The target is the quinol monooxygenase YgiN from Pseudonocardia endophytica.

Target sequence: MVARYRTAPADADDVARLLVDYAPQVRDEPGCVSFVAARSPDDPASFVLLEHYRDQSAFDQHVNSEHYAAVARDKIRPLLTERAVEFYDTVE

Starting nanobody, numbered sequentially along the chain: QVQLVESGGGVVQAGGSLRLSCAASGSDFIILEAAWYRQAPGNVRRLVAAIRVRTNNTNYEDSVRGRFTISRDNAENTVSLQMNSLKPEDTAIYYCNVNVYLLDRPIIDMSWGQGTQVTVSS

Here is the predicted structure of the unmutated complex.
């Protein structure tokens, strides 16, 4: 899946720090294949997250995790002006 | 796009109650998750309550647990926050937030309401 974030310019550095804290916790999930958070070099308030979970059950466990609630919902989301998620299947 | 309209804010004495409402409208969507956040003067926006629509799973900030109840009405696409035993510390701007599945463009999209002021006087 691909998640796209936008922040107010003043909040962008805080979101980057929160993503640095959050990413290892997502990668520790048994169902997480990969998790990469990237910040646009041309627009520091813009982020993309490339997330790969093994299946729907793994994704459900991710969104029900304590770190999702504590960091993504409680700390990151209130700083976001935009959030959009698109789902993809891997071609392999 | 989903648009959110918040209502039910106002001024109330300590110990009183208010019911906030958030009505979602737009082209074909399904609400997946809804939440209320609040922002007191000089503070960051913080989670108050959240609900996962499919499971009815709820979560609350510790300071409001037992006093506030988040609920939703599927027929009306409305999310509500019942606030009882209000304290001066509950004074803030309250914001509705939703994550919706857009049926016409299969994407999960986030929306914020405009905010509604709640003021609790002594």
């Amino acid at each position: 899946m691909v998640a796209r974030y936008r922040t107010a310019p003043a909040d962008a550095d805080d979101v980057a720090r929160l993503l640095v804290d959050y990413a290892p916790q997502v990668r520790d999930e048994p169902g997480c294949v990969s998790f990469v958070a990237a910040r646009s070099p041309d627009d520091p308030a813009s982020f993309v997250l490339l997330e790969h979970y093994r299946d729907q059950s793994a994704f459900d466990q991710h969104v029900n995790s304590e770190h999702y609630a504590a960091v993504a919902r409680d700390k990151i989301r209130p700083l976001l002006t935009e959030r959009a998620v698109e789902f993809y299947d891997t071609v392999e | 796009q989903v648009q959110l309209v918040e209502s039910g804010g106002g001024v109330v004495q300590a110990g009183g109650s208010l019911r906030l409402s958030c009505a979602a409208s737009g082209s074909d969507f399904i609400i997946l998750e809804a939440a209320w956040y609040r922002q007191a003067p000089g503070n960051v926006r913080r989670l108050v309550a959240a609900i996962r629509v499919r499971t009815n799973n709820t979560n609350y900030e510790d300071s409001v647990r037992g006093r506030f109840t988040i609920s939703r009405d599927n027929a009306e696409n409305t999310v509500s926050l019942q606030m009882n035993s209000l304290k001066p510390e509950d004074t803030a701007i309250y914001y509705c937030n939703v994550n919706v599945y857009l049926l016409d463009r299969p994407i999960i999209d986030m929306s914020w309401g405009q905010g509604t002021q709640v003021t609790v006087s002594s």

All structures and outcomes described here were computed, and none was measured by experiment.

## Variant 1: I31L, N57K, V100S

The model indicated that I31L, N57K and V100S together strengthened the interface relative to the starting design. Binder positions 31 in CDR1 and 100 in CDR3 had no persistent target contact before or after. In CDR2, K57 just reached the target's N64, which the shorter asparagine had not. So light a touch hardly explained the gain, and no single change could be credited. This variant became the reference, the design on which further changes were made.

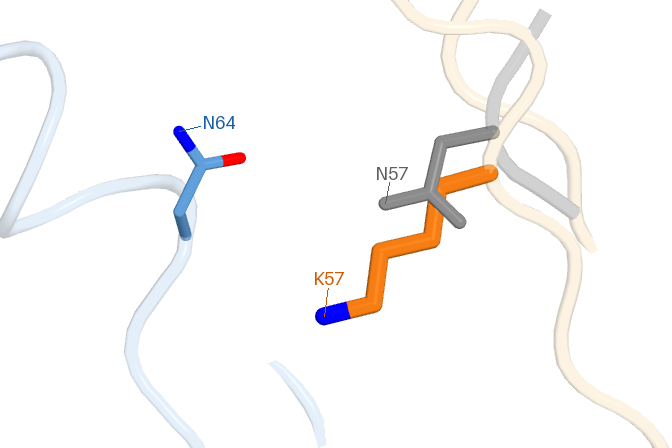
N57K near the target's N64, with the old side chain gray, the new one orange and target residues blue. Throughout, dashed lines are the polar contacts of just the one model drawn; the text goes by what most predictions agree on, which may be fewer bonds.

## Variant 2: A50K, R54Y, N59D, I107V

When A50K, R54Y, N59D and I107V were introduced into the reference, predicted binding was greatly weakened. The binder's A50 and N59 had rested against the target's R73, while R54 had grazed D60 and I107 had packed against A84 and E86. The variant could not be placed reliably, so its contacts were unknown. A lysine beside R73 may have brought both crowding and charge repulsion, but that was not tested alone. The reference was kept.

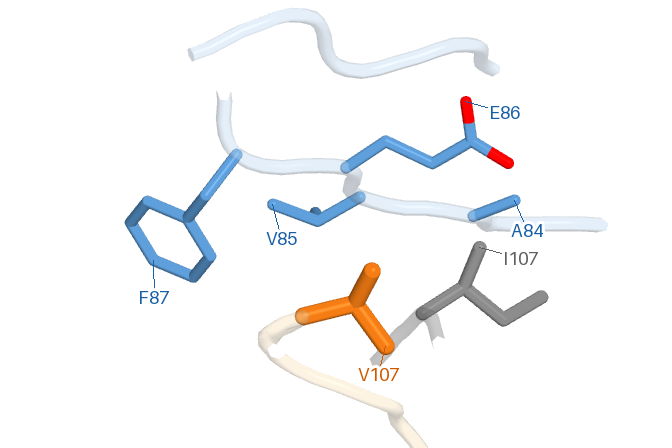
I107V beside the target's A84, V85, E86 and F87.

## Variant 3: I107T

The predicted effect of I107T was unfavorable. In CDR3, isoleucine had lain across A84 and E86, whose side chains share one face of a target strand. Threonine kept E86 but lost A84. Smaller and more polar, it probably covered that face less well, and the change was dropped.

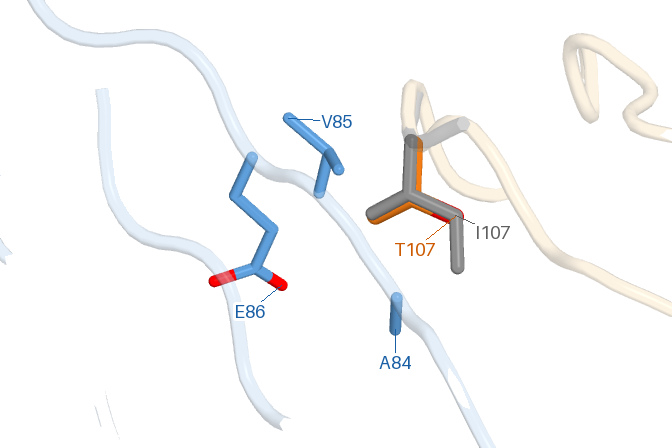
I107T beside the target's A84, V85 and E86.

## Variant 4: D109Y

D109Y gave a binder likely on par with the reference. The CDR3 aspartate had only brushed the target's R83 and A84, and tyrosine brushed R83 alone. Elsewhere, the binder's R52 gained packing against the target's V63. The aspartate's charge appeared dispensable, but the aromatic ring found no close fit, and D109 was retained.

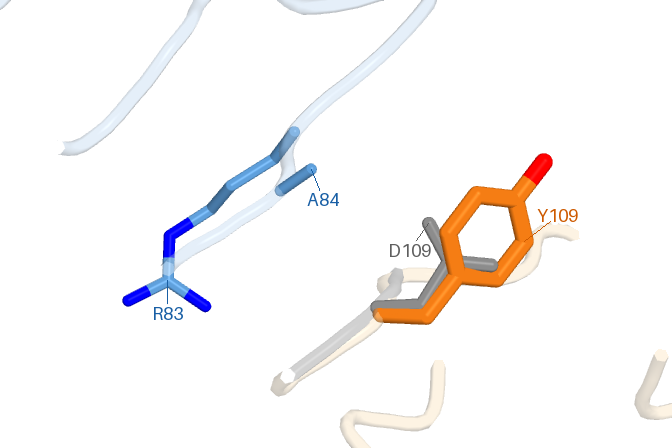
D109Y near the target's R83 and A84.

## Variant 5: N97E, P106Y, I108S, D109M

With N97E, P106Y, I108S and D109M, all in CDR3, the modelled association seemed to deteriorate. E97 turned a glancing contact with the target's R77 into a salt bridge, while Y106 and M109 touched the target as lightly as their predecessors. S108 preserved the backbone hydrogen bond to the target's V85 but lost isoleucine's packing against V85 and F87. The binder's M110 also traded R77 for T81. Lost nonpolar contact plausibly outweighed the new ion pair, and the set was discarded.

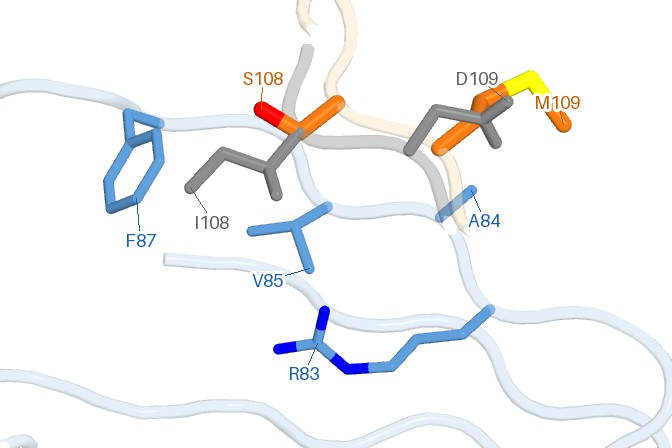
I108S and D109M along the target's R83, A84, V85 and F87.

## Variant 6: E33R, R52F, R54K, N97E

The variant carrying E33R, R52F, R54K and N97E was predicted to bind far worse. In the reference, E33 of CDR1 had formed a salt bridge with the target's R77, whereas the other changed residues had only skimmed the target's D60, V63, N64 or R77. No dependable binding mode emerged. Replacing that salt bridge with opposed positive charges was the likeliest cause, although the changes were not separated. None was carried forward.

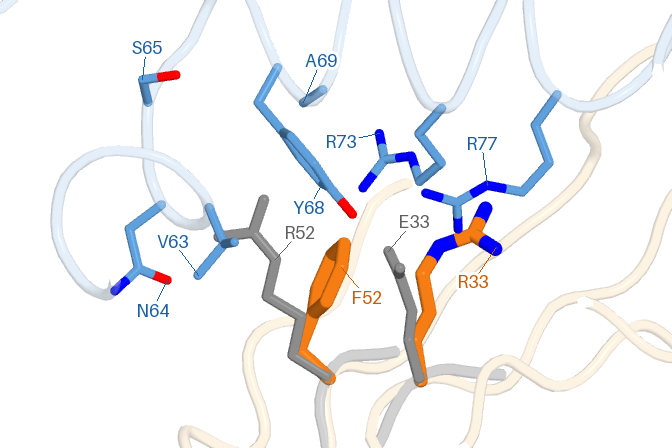
E33R and R52F, laid onto the reference pose, near the target's V63, N64, Y68, R73 and R77.

## Variant 7: D109L

According to the model, D109L strengthened the interface. Where aspartate had merely brushed the target's R83 and A84, leucine packed against A84. A branched aliphatic side chain suits the methyl group of alanine, and shape probably mattered as well as hydrophobicity, since neither tyrosine nor methionine had made this close contact. The variant became the reference.

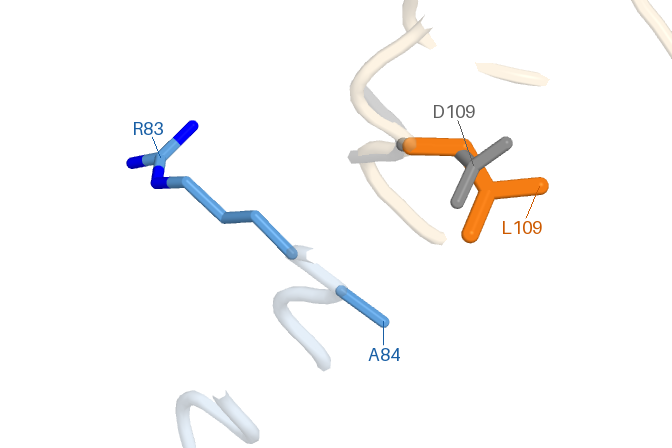
D109L beside the target's R83 and A84.

## Variant 8: E33A, A50G, I108L, M110V

Introducing E33A, A50G, I108L and M110V weakened predicted binding severely. Each replaced a binder residue with an established role. E33 had bonded to the target's Y68 and R77, A50 had touched R73, and I108 had packed against V85 and F87. M110 had nestled among R77, L80, E82 and R83, pairing its backbone with that of R83. With no trustworthy pose for the variant, the loss could not be apportioned, though shortening several interface side chains at once offered a likely explanation. The reference stood.

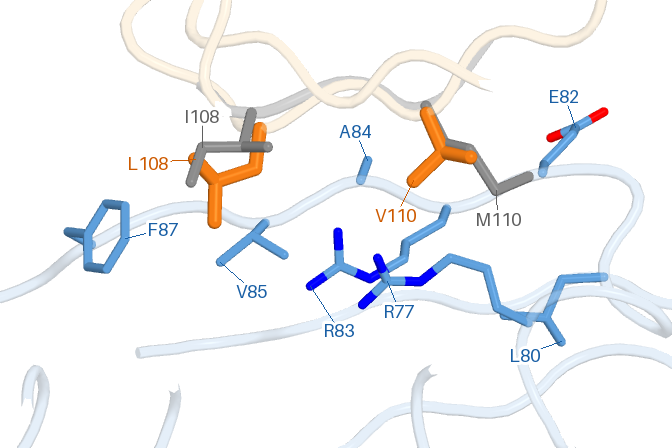
M110V and I108L, laid onto the reference pose, near the target's R77, L80, R83, V85 and F87.

## Variant 9: N56G

N56G had no appreciable predicted effect. Neither asparagine nor glycine at this CDR2 position made lasting contact with the target, consistent with a site outside the interface. N56 was kept.

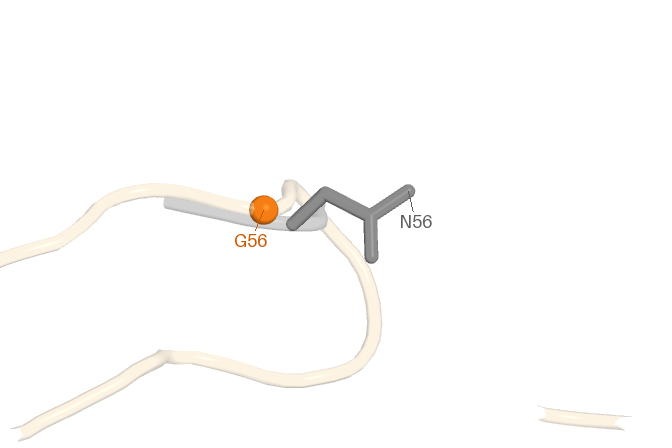
N56G, with no target residue close enough to be drawn.

## Variant 10: R52M

R52M yielded a likely better binder than the reference. The CDR2 arginine had grazed V63 and N64 on a target helix, and methionine made no stable contact there, although the binder's M110 gained packing against the target's T81. The local contacts did not explain the improvement. Removing an unpaired positive charge near an arginine-rich surface may have helped. The change was carried forward.

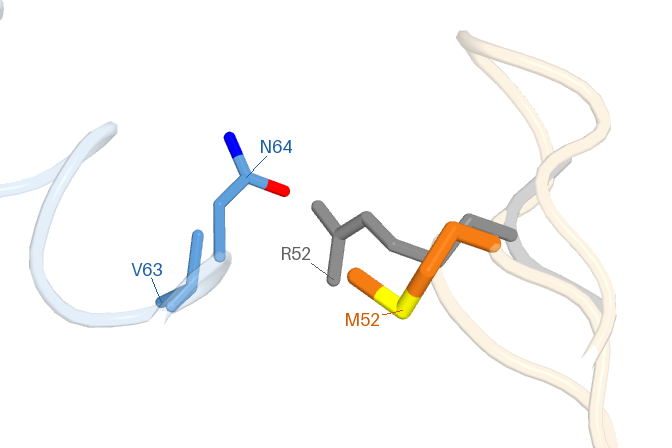
R52M near the target's V63 and N64.

## Variant 11: I108S

With I108S alone, the computed association appeared to weaken. As in variant 5, serine kept the backbone hydrogen bond to the target's V85 but gave up packing against V85 and F87. The binder's E33 also lost its packing against the target's Y68. Backbone pairing was apparently insufficient without a side chain covering the neighboring nonpolar patch, and I108 was retained.

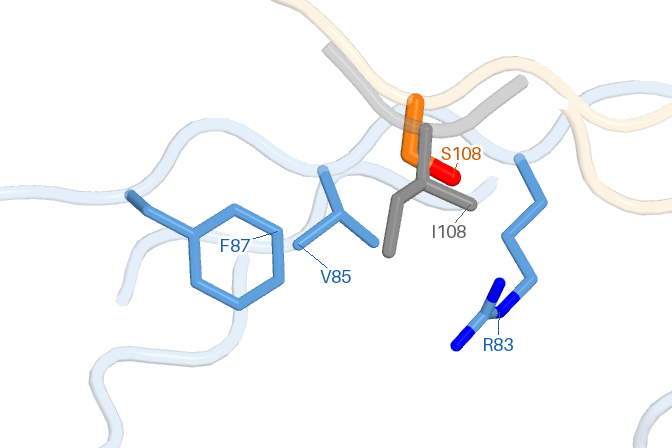
I108S beside the target's R83, V85 and F87.

## Variant 12: N99D

The N99D variant was expected to bind less well. In CDR3, asparagine had hydrogen-bonded to the target's R83, and aspartate formed salt bridges with both R77 and R83. The binder's E33 gained a salt bridge to R73 but lost packing against Y68, while M110 lost T81. The cost of stripping water from a carboxylate, together with the lost packing, may have exceeded the electrostatic gain. N99 stayed.

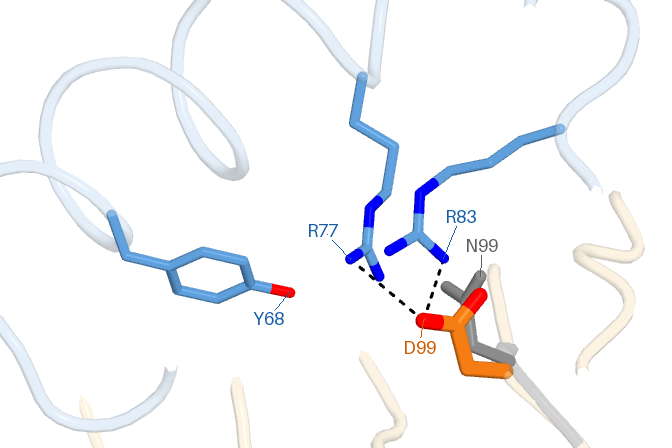
N99D among the target's Y68, R77 and R83.

## Variant 13: A50Y, N59Q, I107F, M110L

The model indicated that A50Y, N59Q, I107F and M110L greatly weakened the interface. Y50 still packed against the target's R73, Q59 kept the hydrogen bond to it without the packing, and F107 retained A84 and E86. L110 held R77 and R83 but lacked methionine's contacts with L80, T81 and E82. The binder's E33 also parted from the target's Y68, and L47 from D74. Added bulk beside R73 and reduced reach at position 110 may both have contributed. The reference was unchanged.

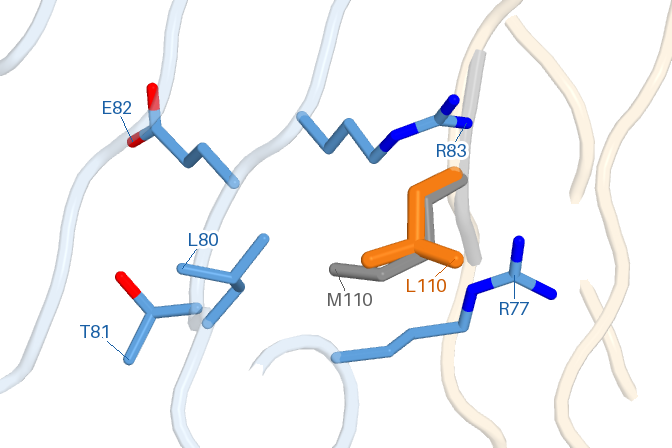
M110L among the target's R77, L80, T81, E82 and R83.

## Variant 14: L32V, R54K, N59S, L102D

When L32V, R54K, N59S and L102D were introduced, predicted binding improved. Binder positions 32 in CDR1 and 102 in CDR3 remained clear of the target, and K54 grazed the target's D60 as arginine had. S59 preserved the hydrogen bond to R73 while giving up the packing, and the binder's I108 lost its packing against V85. These contacts did not account for the gain, which belonged to the set as a whole. All four changes entered the reference.

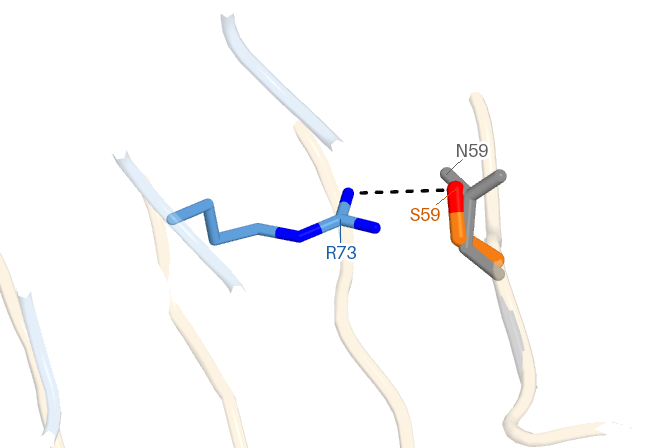
N59S beside the target's R73.

## Variant 15: I108F

I108F was computed to be unfavorable. Like isoleucine, phenylalanine paired its backbone with the target's V85 and packed against F87, but the binder's distant E33 lost its hydrogen bond to the target's Y68. The larger ring may have shifted how the binder sat. Together with the serine result, this suggested a need for a nonpolar side chain of moderate size. I108 remained.

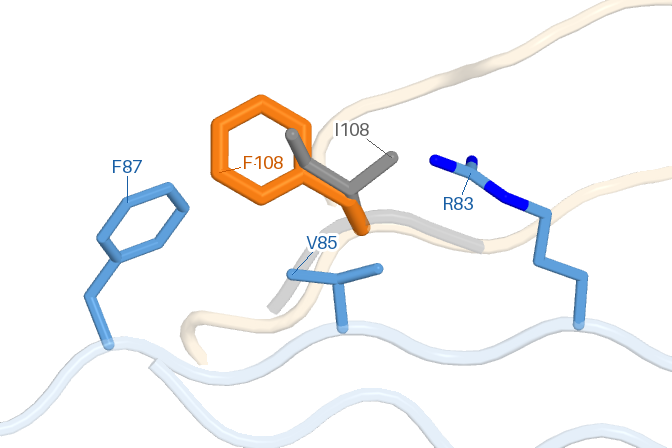
I108F beside the target's R83, V85 and F87.

## Variant 16: A50M

A50M produced a likely poorer binder than the reference. Methionine packed against the target's R73, as alanine had. However, the binder's framework residue L47 shifted from D74 to R73, and E33 lost its hydrogen bond to Y68. The D74 and Y68 contacts had also disappeared in the variant carrying Y50, suggesting that bulk here displaced the target helix relative to the binder. The change was dropped.

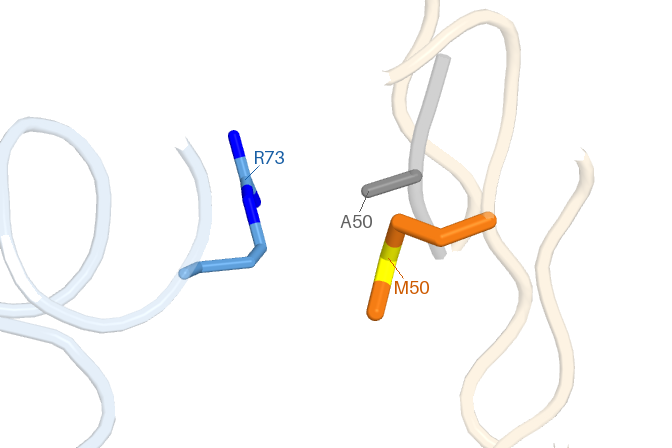
A50M beside the target's R73.

## The final design

Variant 14 was the best overall and was predicted to bind far better than the starting design, with a confidently modelled interface. It carried I31L, L32V, R52M, R54K, N57K, N59S, V100S, L102D and D109L.

Final sequence: QVQLVESGGGVVQAGGSLRLSCAASGSDFILVEAAWYRQAPGNVRRLVAAIMVKTNKTSYEDSVRGRFTISRDNAENTVSLQMNSLKPEDTAIYYCNVNSYDLDRPIILMSWGQGTQVTVSS

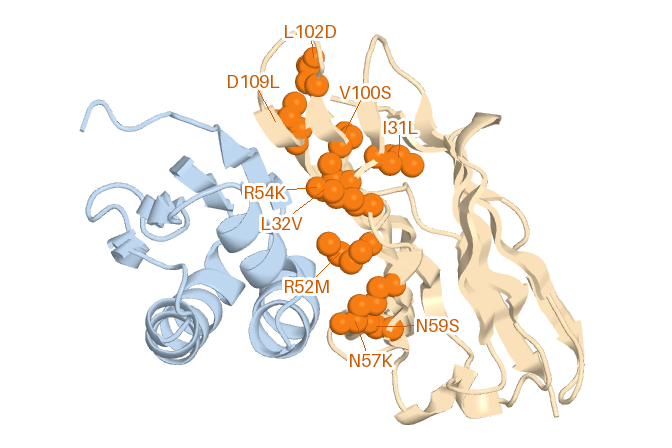
The final complex, with the target pale blue, the binder pale orange and side chains differing from the start shown as orange spheres.

## What the target asks of a binder

Along the target's strand, the predictions favored backbone pairing of binder positions 108 and 110 with V85 and R83, supported by aliphatic side chains. These were isoleucine at 107 against E86, isoleucine at 108 against F87, leucine at 109 against A84, and a long, flexible methionine at 110 spanning R77 and L80 to R83. The binder's Y101 added packing against F87, while framework residues Y37, R45 and W112 gathered around the target's P78.

Around the target's arginines, the predictions favored an acidic binder residue at 33 for R77 and Y68, a small alanine at 50 and a hydrogen-bonding side chain at 59 for R73, and a neutral asparagine at 99 for R83. Methionine was preferred to arginine at 52, near the target's V63.

They disfavored small polar residues at binder positions 107 and 108, an aromatic ring at 108 and bulk at 50. Replacing E33 or M110 accompanied large predicted losses, though only ever alongside other changes. Extra salt bridges did not compensate in the variants that also lost packing.